Researcher: The target is an acyl dehydratase from Actinomycetes, an enzyme family that acts on acyl groups, and the stretch used may be only one domain.
Target sequence: MTLDTQTYAVTRADLVAYAEASGDHNPIHQDEDVARSVGLPGVIAHGMYTMALAARAVATWFPGAEVVSLGCKFTSPVVVPAEGAVDVVVAGEVKSSEDGLTTVALTVTSAGQKVLGMPKAVVRADG
The binder is a nanobody, numbered straight along its chain rather than by an antibody scheme.
Starting nanobody sequence: EVQLVESGGGVVQPGGSLRLSCVASRIDDDLIFAAWYRQTPGNQRDWLATILGNGYTSYADSVKGRFTVSRDNAKNTVYLQMNSLRPEDTALYYCRDVIHGYWGQGTLVTVSS
Where does it sit?

Modeller: It sits on a mostly greasy patch of the target. One part runs through Val38, at a helix, into the loop residues Gly39, Leu40, Pro41 and Ile44. The other is the loop from Lys73 to Pro77, with Phe74 exposed and Lys73 bringing a positive charge. Most of the nanobody's contacts come from CDR1 and CDR2, with CDR3 reaching Val38, Leu40 and Asn26. Nothing here is measured in a lab: the structures are computed, and each effect is judged by how a structure prediction model scores the interface.

Researcher: Take isoleucine 99 to histidine first, in the binder's CDR3. An oily side chain becomes a polar ring. What is the predicted effect?

Modeller: Strongly negative, so the starting design remains the running best. Isoleucine 99 uses its backbone to hydrogen-bond the target's Asn26. Histidine 99 instead packs against the target's His46 and hydrogen-bonds the backbone of Gly47, while the neighbouring binder residue Val98 loses Val38 and Leu40. The polar ring probably draws this end of CDR3 away from its greasy contacts.

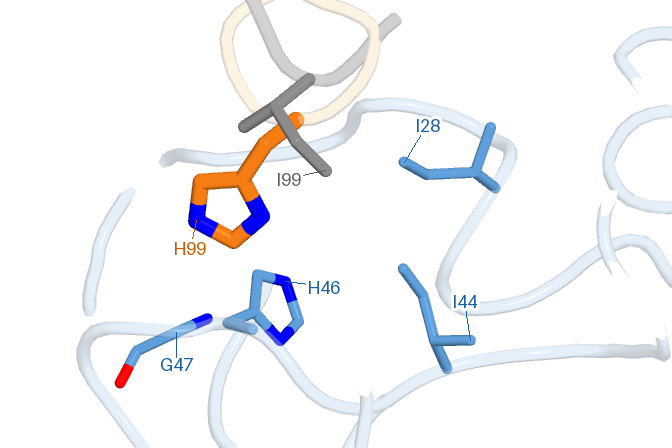
Isoleucine 99 to histidine, with the old side chain gray, the new one orange and the target's Ile28, Ile44, His46 and Gly47 blue. Here and below, any dashes link polar atoms that lie close in one sampled model; the text follows the consensus of the predictions, so the two can differ.

Researcher: The next round is in CDR2: glycine 53 to arginine. That puts a long, positive side chain where there was none. Does it help?

Modeller: No, computed binding goes down, and the replacement is dropped. Glycine 53 pairs backbone to backbone with the target's Thr75. Arginine 53 packs on Thr75 instead, and its charge lies close to the like charge of Lys73. The binder's Asp30 also loses its salt bridge with Lys73. Either the added bulk or the repulsion could be to blame; this replacement alone can't separate them.

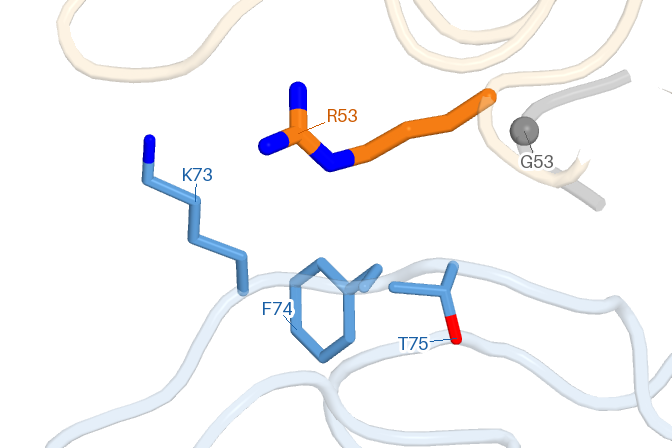
Glycine 53 to arginine, shown with the target's Lys73, Phe74 and Thr75.

Researcher: What about Asp30 itself? In this round, aspartate 30 to tyrosine in CDR1 trades a negative charge for an aromatic ring.

Modeller: There is essentially no predicted change, so aspartate stays. The salt bridge with the target's Lys73 disappears, but tyrosine 30 packs on Phe74, and Leu31 of the binder now touches Lys73. Gaining an aromatic contact may roughly offset losing the charge pair.

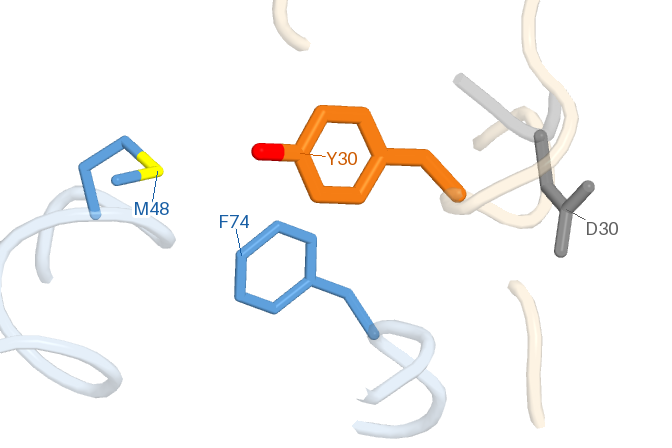
Aspartate 30 to tyrosine, with the old binder laid onto the new pose and the target's Met48 and Phe74 drawn.

Researcher: Back to CDR2, with leucine 52 to phenylalanine. Both are greasy, but the new side chain is larger and flat. Which way does it go?

Modeller: The predicted effect is positive, and phenylalanine 52 joins the running best. Leucine 52 packs on the target's Leu40 and Pro77; phenylalanine 52 packs on Ser76 and Pro77. Around it, the binder's Phe33 shifts to Ile28 and Leu40, and Asn54 gains a backbone pairing with Phe74. A larger aromatic surface plausibly suits this greasy spot better.

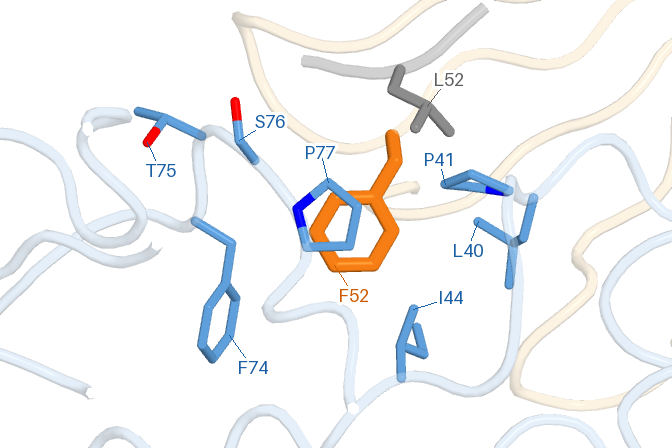
Leucine 52 to phenylalanine, shown with the target's Leu40, Pro41, Ile44, Phe74, Thr75, Ser76 and Pro77.

Researcher: With phenylalanine 52 in place, the next round is glycine 55 to aspartate, also in CDR2. Can that position take a charged side chain?

Modeller: It can: computed binding goes up again, and aspartate 55 is carried forward. Glycine 55 pairs with the backbone of the target's Thr75. Aspartate 55 keeps that pairing and adds side-chain packing on the same threonine. A small polar side chain next to a polar residue is a reasonable match, and nothing recorded at the old residue is given up.

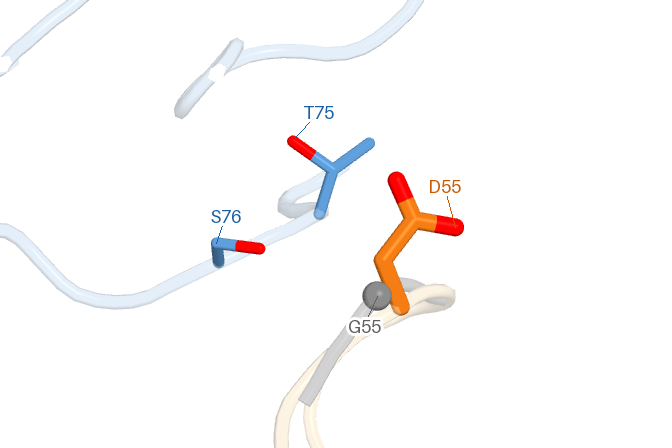
Glycine 55 to aspartate, shown with the target's Thr75 and Ser76.

Researcher: Its neighbour is next: asparagine 54 to glutamate. Would a negative charge near the target's Lys73 pay off?

Modeller: The prediction barely moves, so asparagine stays. Asparagine 54 pairs through its backbone with the target's Phe74 and Thr75 and packs on Thr75. Glutamate 54 keeps all of that and also packs on Lys73. Opposite charges should be compatible there, but no salt bridge forms in the model, which may be why nothing is gained.

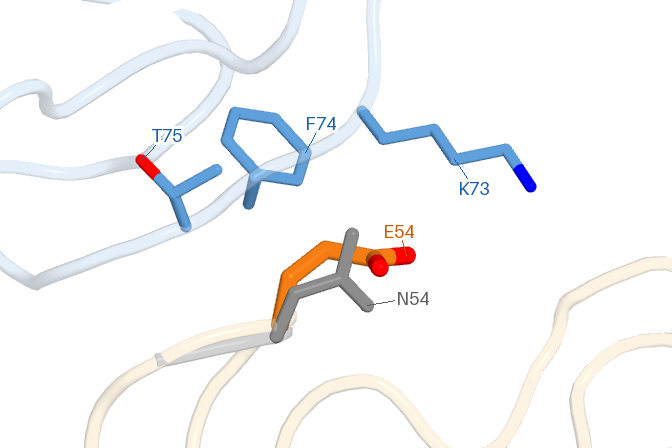
Asparagine 54 to glutamate, shown with the target's Lys73, Phe74 and Thr75.

Researcher: This round is tyrosine 56 to phenylalanine, still in CDR2. It removes only the hydroxyl. Does the interface notice?

Modeller: Hardly: the two come out about level, and tyrosine is kept. Its side chain hydrogen-bonds the backbone of the target's Gly39 and packs on Leu40, Pro41 and Pro77, while its backbone pairs with Thr75. Phenylalanine 56 loses only the bond to Gly39. The ring's packing seems to matter more here than the hydroxyl.

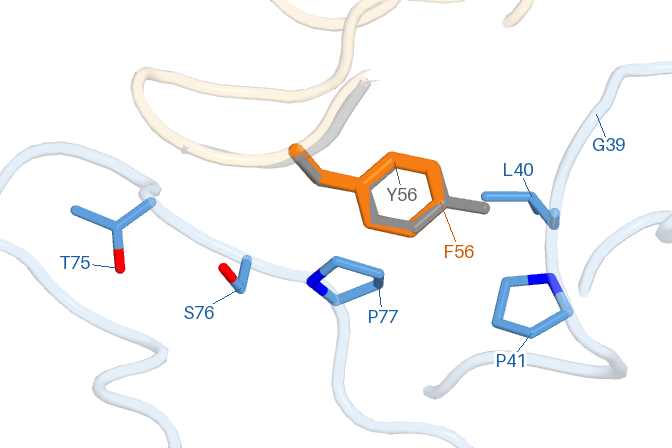
Tyrosine 56 to phenylalanine, shown with the target's Gly39, Leu40, Pro41, Thr75, Ser76 and Pro77.

Researcher: Now a test of position 52 in the current background: phenylalanine 52 back to leucine, with aspartate 55 present. What happens?

Modeller: The predicted effect is strongly negative, and phenylalanine 52 remains. In the running best it packs on the target's Ile44, Ser76 and Pro77. Leucine 52 touches Leu40 and Pro77, and the whole pose shifts: Ile32 of the binder loses Phe74, and Phe33 trades Ile28 and Leu40 for Ile44, Thr75 and Pro77. The smaller side chain probably fills this spot less well, in line with the earlier exchange at this position.

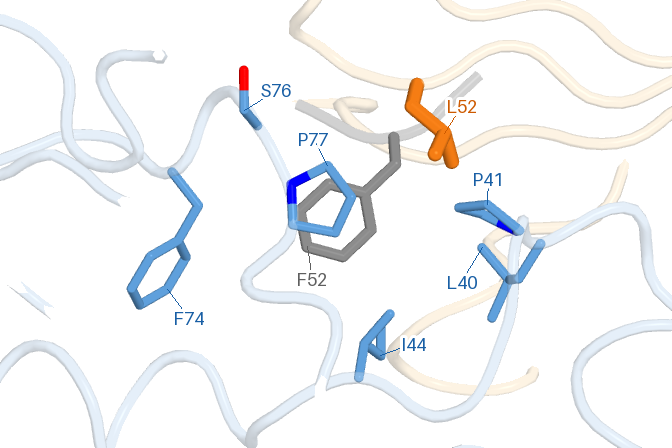
Phenylalanine 52 to leucine, shown with the target's Leu40, Pro41, Ile44, Phe74, Ser76 and Pro77.

Researcher: Position 56 again, this time tyrosine 56 to leucine. It stays greasy but has no ring.

Modeller: Computed binding drops sharply, and tyrosine stays. Tyrosine 56 brings its packing on the target's Leu40, Pro41 and Pro77 plus the hydrogen bond to Gly39. With leucine, the model no longer settles on a trustworthy pose, so there are no new contacts to interpret. Since phenylalanine is tolerated here, the missing aromatic ring is the likelier problem, rather than the missing hydroxyl.

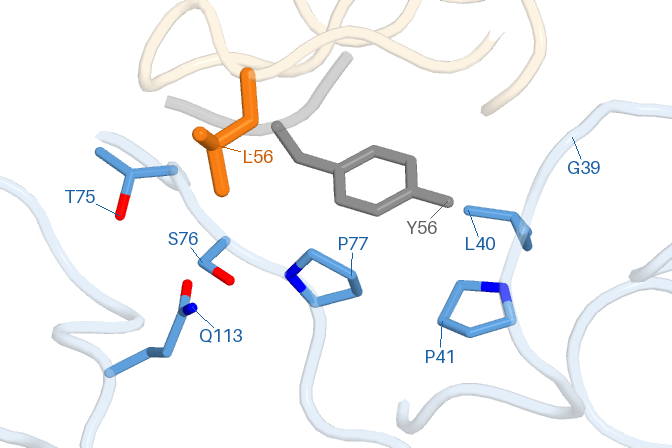
Tyrosine 56 to leucine, shown with the target's Gly39, Leu40, Pro41, Thr75, Ser76, Pro77 and Gln113.

Researcher: And asparagine 54 to histidine? That is another polar side chain, but with a ring.

Modeller: No real change is predicted, and asparagine is retained. Histidine 54 packs on the target's Lys73 and keeps the backbone pairing with Phe74, but loses the pairing and packing at Thr75. As with glutamate, a polar side chain is tolerated at this position without adding anything.

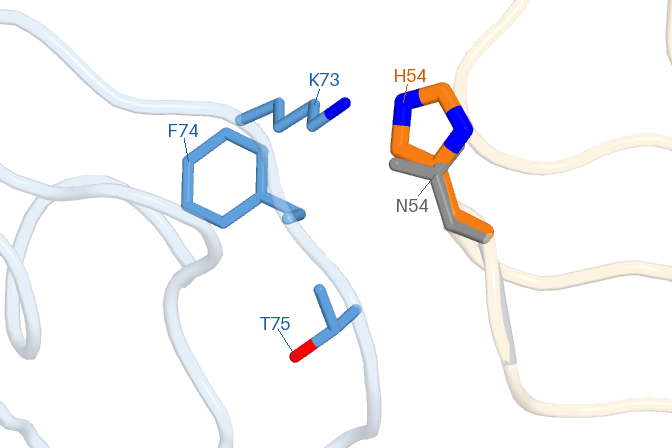
Asparagine 54 to histidine, shown with the target's Lys73, Phe74 and Thr75.

Researcher: Next is threonine 50 to tyrosine, at the start of CDR2. A small side chain becomes a large aromatic one. Is there room?

Modeller: Apparently not: the predicted effect is negative, and large. Threonine 50, which is kept, hydrogen-bonds the backbone of the target's Val38 through its side chain. With tyrosine, the model finds no pose it trusts, so the replacement's contacts can't be read. The likeliest reason is that a big, rigid ring crowds this spot.

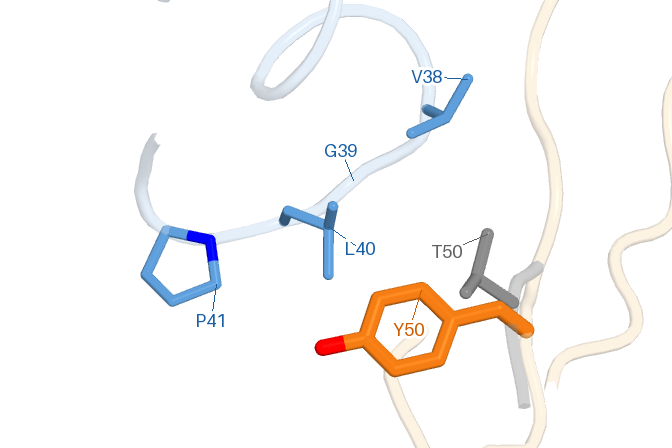
Threonine 50 to tyrosine, shown with the target's Val38, Gly39, Leu40 and Pro41.

Researcher: Then threonine 50 to methionine, which is also larger but unbranched and flexible?

Modeller: That one comes out about even, so threonine still holds the place. Methionine 50 gives up the hydrogen bond to Val38 and packs on the target's Gly39 and Leu40. Trp47 of the binder now bonds to the Val38 backbone, while Asp55 loses its contacts with Thr75. A flexible greasy chain may fit where a rigid ring does not, with gains and losses roughly cancelling.

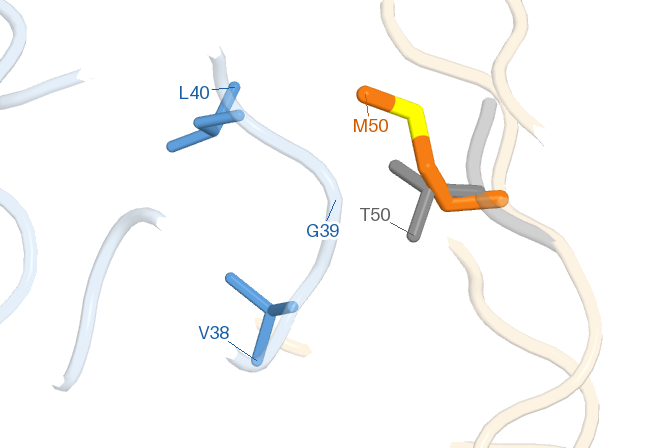
Threonine 50 to methionine, shown with the target's Val38, Gly39 and Leu40.

Researcher: This round returns to CDR1 with aspartate 30 to asparagine. The size is nearly the same, but the charge is gone.

Modeller: The prediction stays flat, and aspartate remains. In this running best, aspartate 30 has no steady contact with the target, and neither does asparagine 30. Removing a charge that isn't engaged would be expected to cost little.

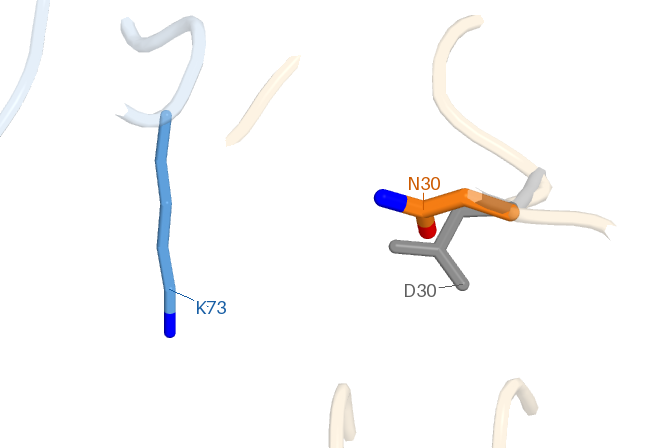
Aspartate 30 to asparagine, shown with the target's Lys73.

Researcher: Isoleucine 32 to valine, also in CDR1, trims one carbon from a greasy side chain. Does that matter?

Modeller: Not noticeably; computed binding holds steady and isoleucine is kept. Both side chains pack on the target's Phe74. The two are so alike in shape and greasiness that a near tie is unsurprising.

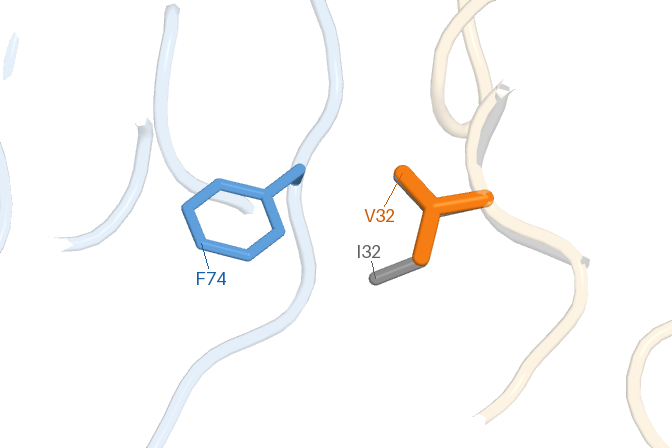
Isoleucine 32 to valine, shown with the target's Phe74.

Researcher: Next door, the round is phenylalanine 33 to leucine. An aromatic ring gives way to a smaller aliphatic chain.

Modeller: Computed binding goes up, and leucine 33 enters the running best. Phenylalanine 33 packs on the target's Ile28, Val38 and Leu40, whereas leucine 33 keeps only Leu40. Elsewhere in the binder, Thr50 now packs on Gly39, and Phe52 reaches Phe74. The smaller side chain may let its neighbours settle closer, but the contacts don't fully explain the gain.

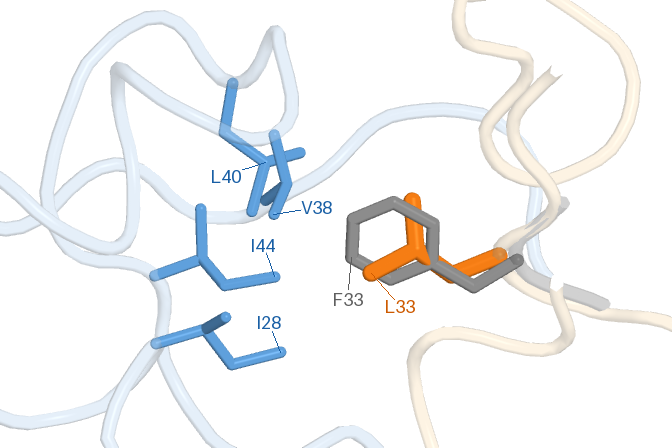
Phenylalanine 33 to leucine, shown with the target's Ile28, Val38, Leu40 and Ile44.

Researcher: Position 53 returns with the opposite charge: glycine 53 to glutamate. If repulsion was arginine's trouble, does this fare differently?

Modeller: It still fails: the predicted effect is strongly negative, and glycine stays. Glycine 53 only grazes the target's Phe74 and Thr75. Glutamate 53 packs on Phe74, but the binder's Phe52 loses Ile44, and Asn54 loses its pairing with Phe74 and its packing on Thr75. Like-charge repulsion can't explain this one, so added bulk becomes the better suspect.

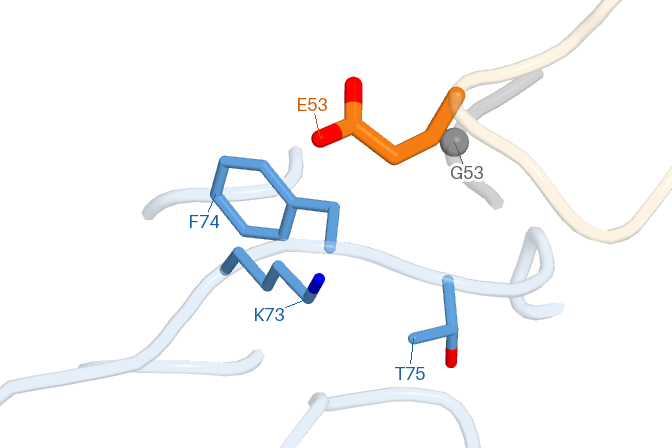
Glycine 53 to glutamate, shown with the target's Lys73, Phe74 and Thr75.

Researcher: In CDR3, isoleucine 99 to valine keeps the side chain greasy and makes it slightly smaller. What does the model say?

Modeller: It sees no meaningful difference, so isoleucine is kept. Either residue hydrogen-bonds the target's Asn26 through its backbone. That bond doesn't need a particular side chain, and valine, unlike histidine, stays aliphatic.

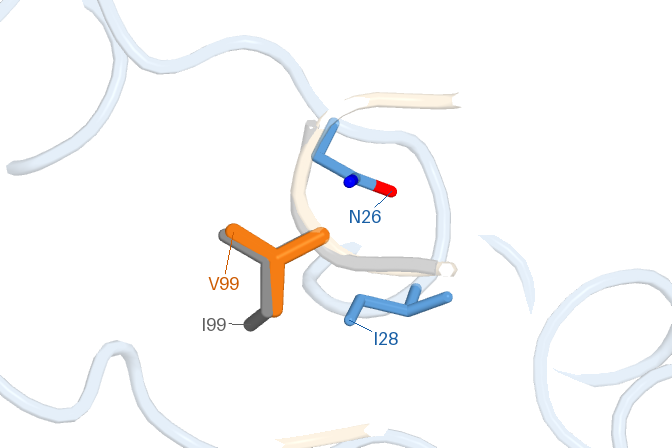
Isoleucine 99 to valine, shown with the target's Asn26 and Ile28.

Researcher: And glycine 53 to leucine, which brings bulk without any charge?

Modeller: Computed binding falls heavily, and glycine holds its place. Leucine 53 packs on the target's Phe74, yet the binder's Asn54 again loses its pairing with Phe74 and its packing on Thr75. Positive, negative and uncharged side chains have now all done badly here, which points to size as the shared problem.

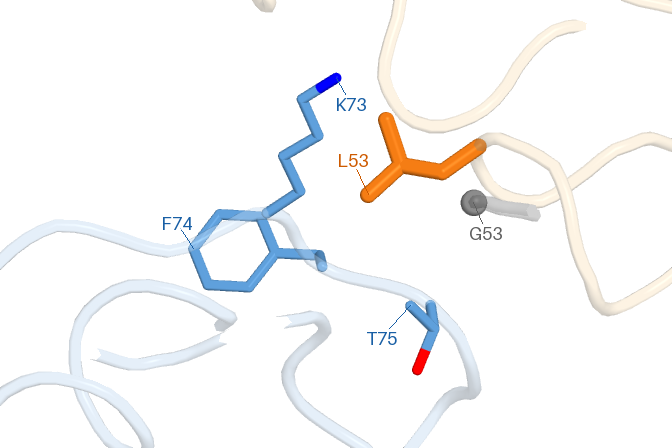
Glycine 53 to leucine, shown with the target's Lys73, Phe74 and Thr75.

Researcher: So which design is the overall best?

Modeller: It is the one with phenylalanine 52, aspartate 55 and leucine 33 together, and its predicted binding is far better than the start's. Whether it binds in reality is unknown.
Final nanobody sequence: EVQLVESGGGVVQPGGSLRLSCVASRIDDDLILAAWYRQTPGNQRDWLATIFGNDYTSYADSVKGRFTVSRDNAKNTVYLQMNSLRPEDTALYYCRDVIHGYWGQGTLVTVSS

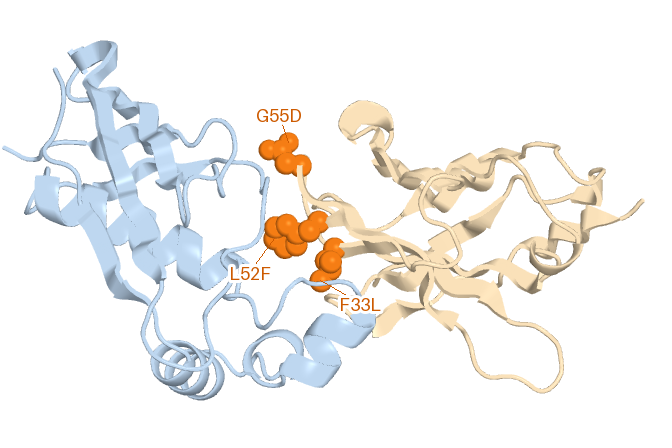
The whole final complex, with the target pale blue, the binder pale orange and the side chains that differ from the start as orange spheres.

Researcher: What does this target want from a binder, then?

Modeller: The predictions favor a CDR2 that does most of the work. Position 52 wants a large aromatic side chain: phenylalanine beats leucine in both comparisons, and in the final model it packs on the target's Ile44, Phe74, Ser76 and Pro77. Position 56 also wants a ring, over Leu40, Pro41 and Pro77, with or without the hydroxyl. Position 53 should stay glycine, since every side chain tried there hurts. Position 50 accepts threonine or methionine but not tyrosine.

Researcher: And the remaining positions?

Modeller: Aspartate at 55, beside Thr75, and leucine at 33, against Leu40, are both favored, though each rests on a single comparison. Position 99 should stay aliphatic, because valine matches isoleucine and histidine does badly. Positions 30, 32 and 54 are forgiving in the replacements tried. Trp47, Ser58 and Val98 also touch the target, but they were never varied, so their importance is open.

Researcher: Is the target's Lys73 worth chasing with a negative charge?

Modeller: The predictions give little support for it. Aspartate 30 does form a salt bridge with Lys73 in the final model, yet neither replacement at that position changed the outcome, and glutamate at 54 added nothing. What they favor is aromatic packing on the greasy patch, intact backbone pairing with Phe74 and Thr75, and no bulk at position 53.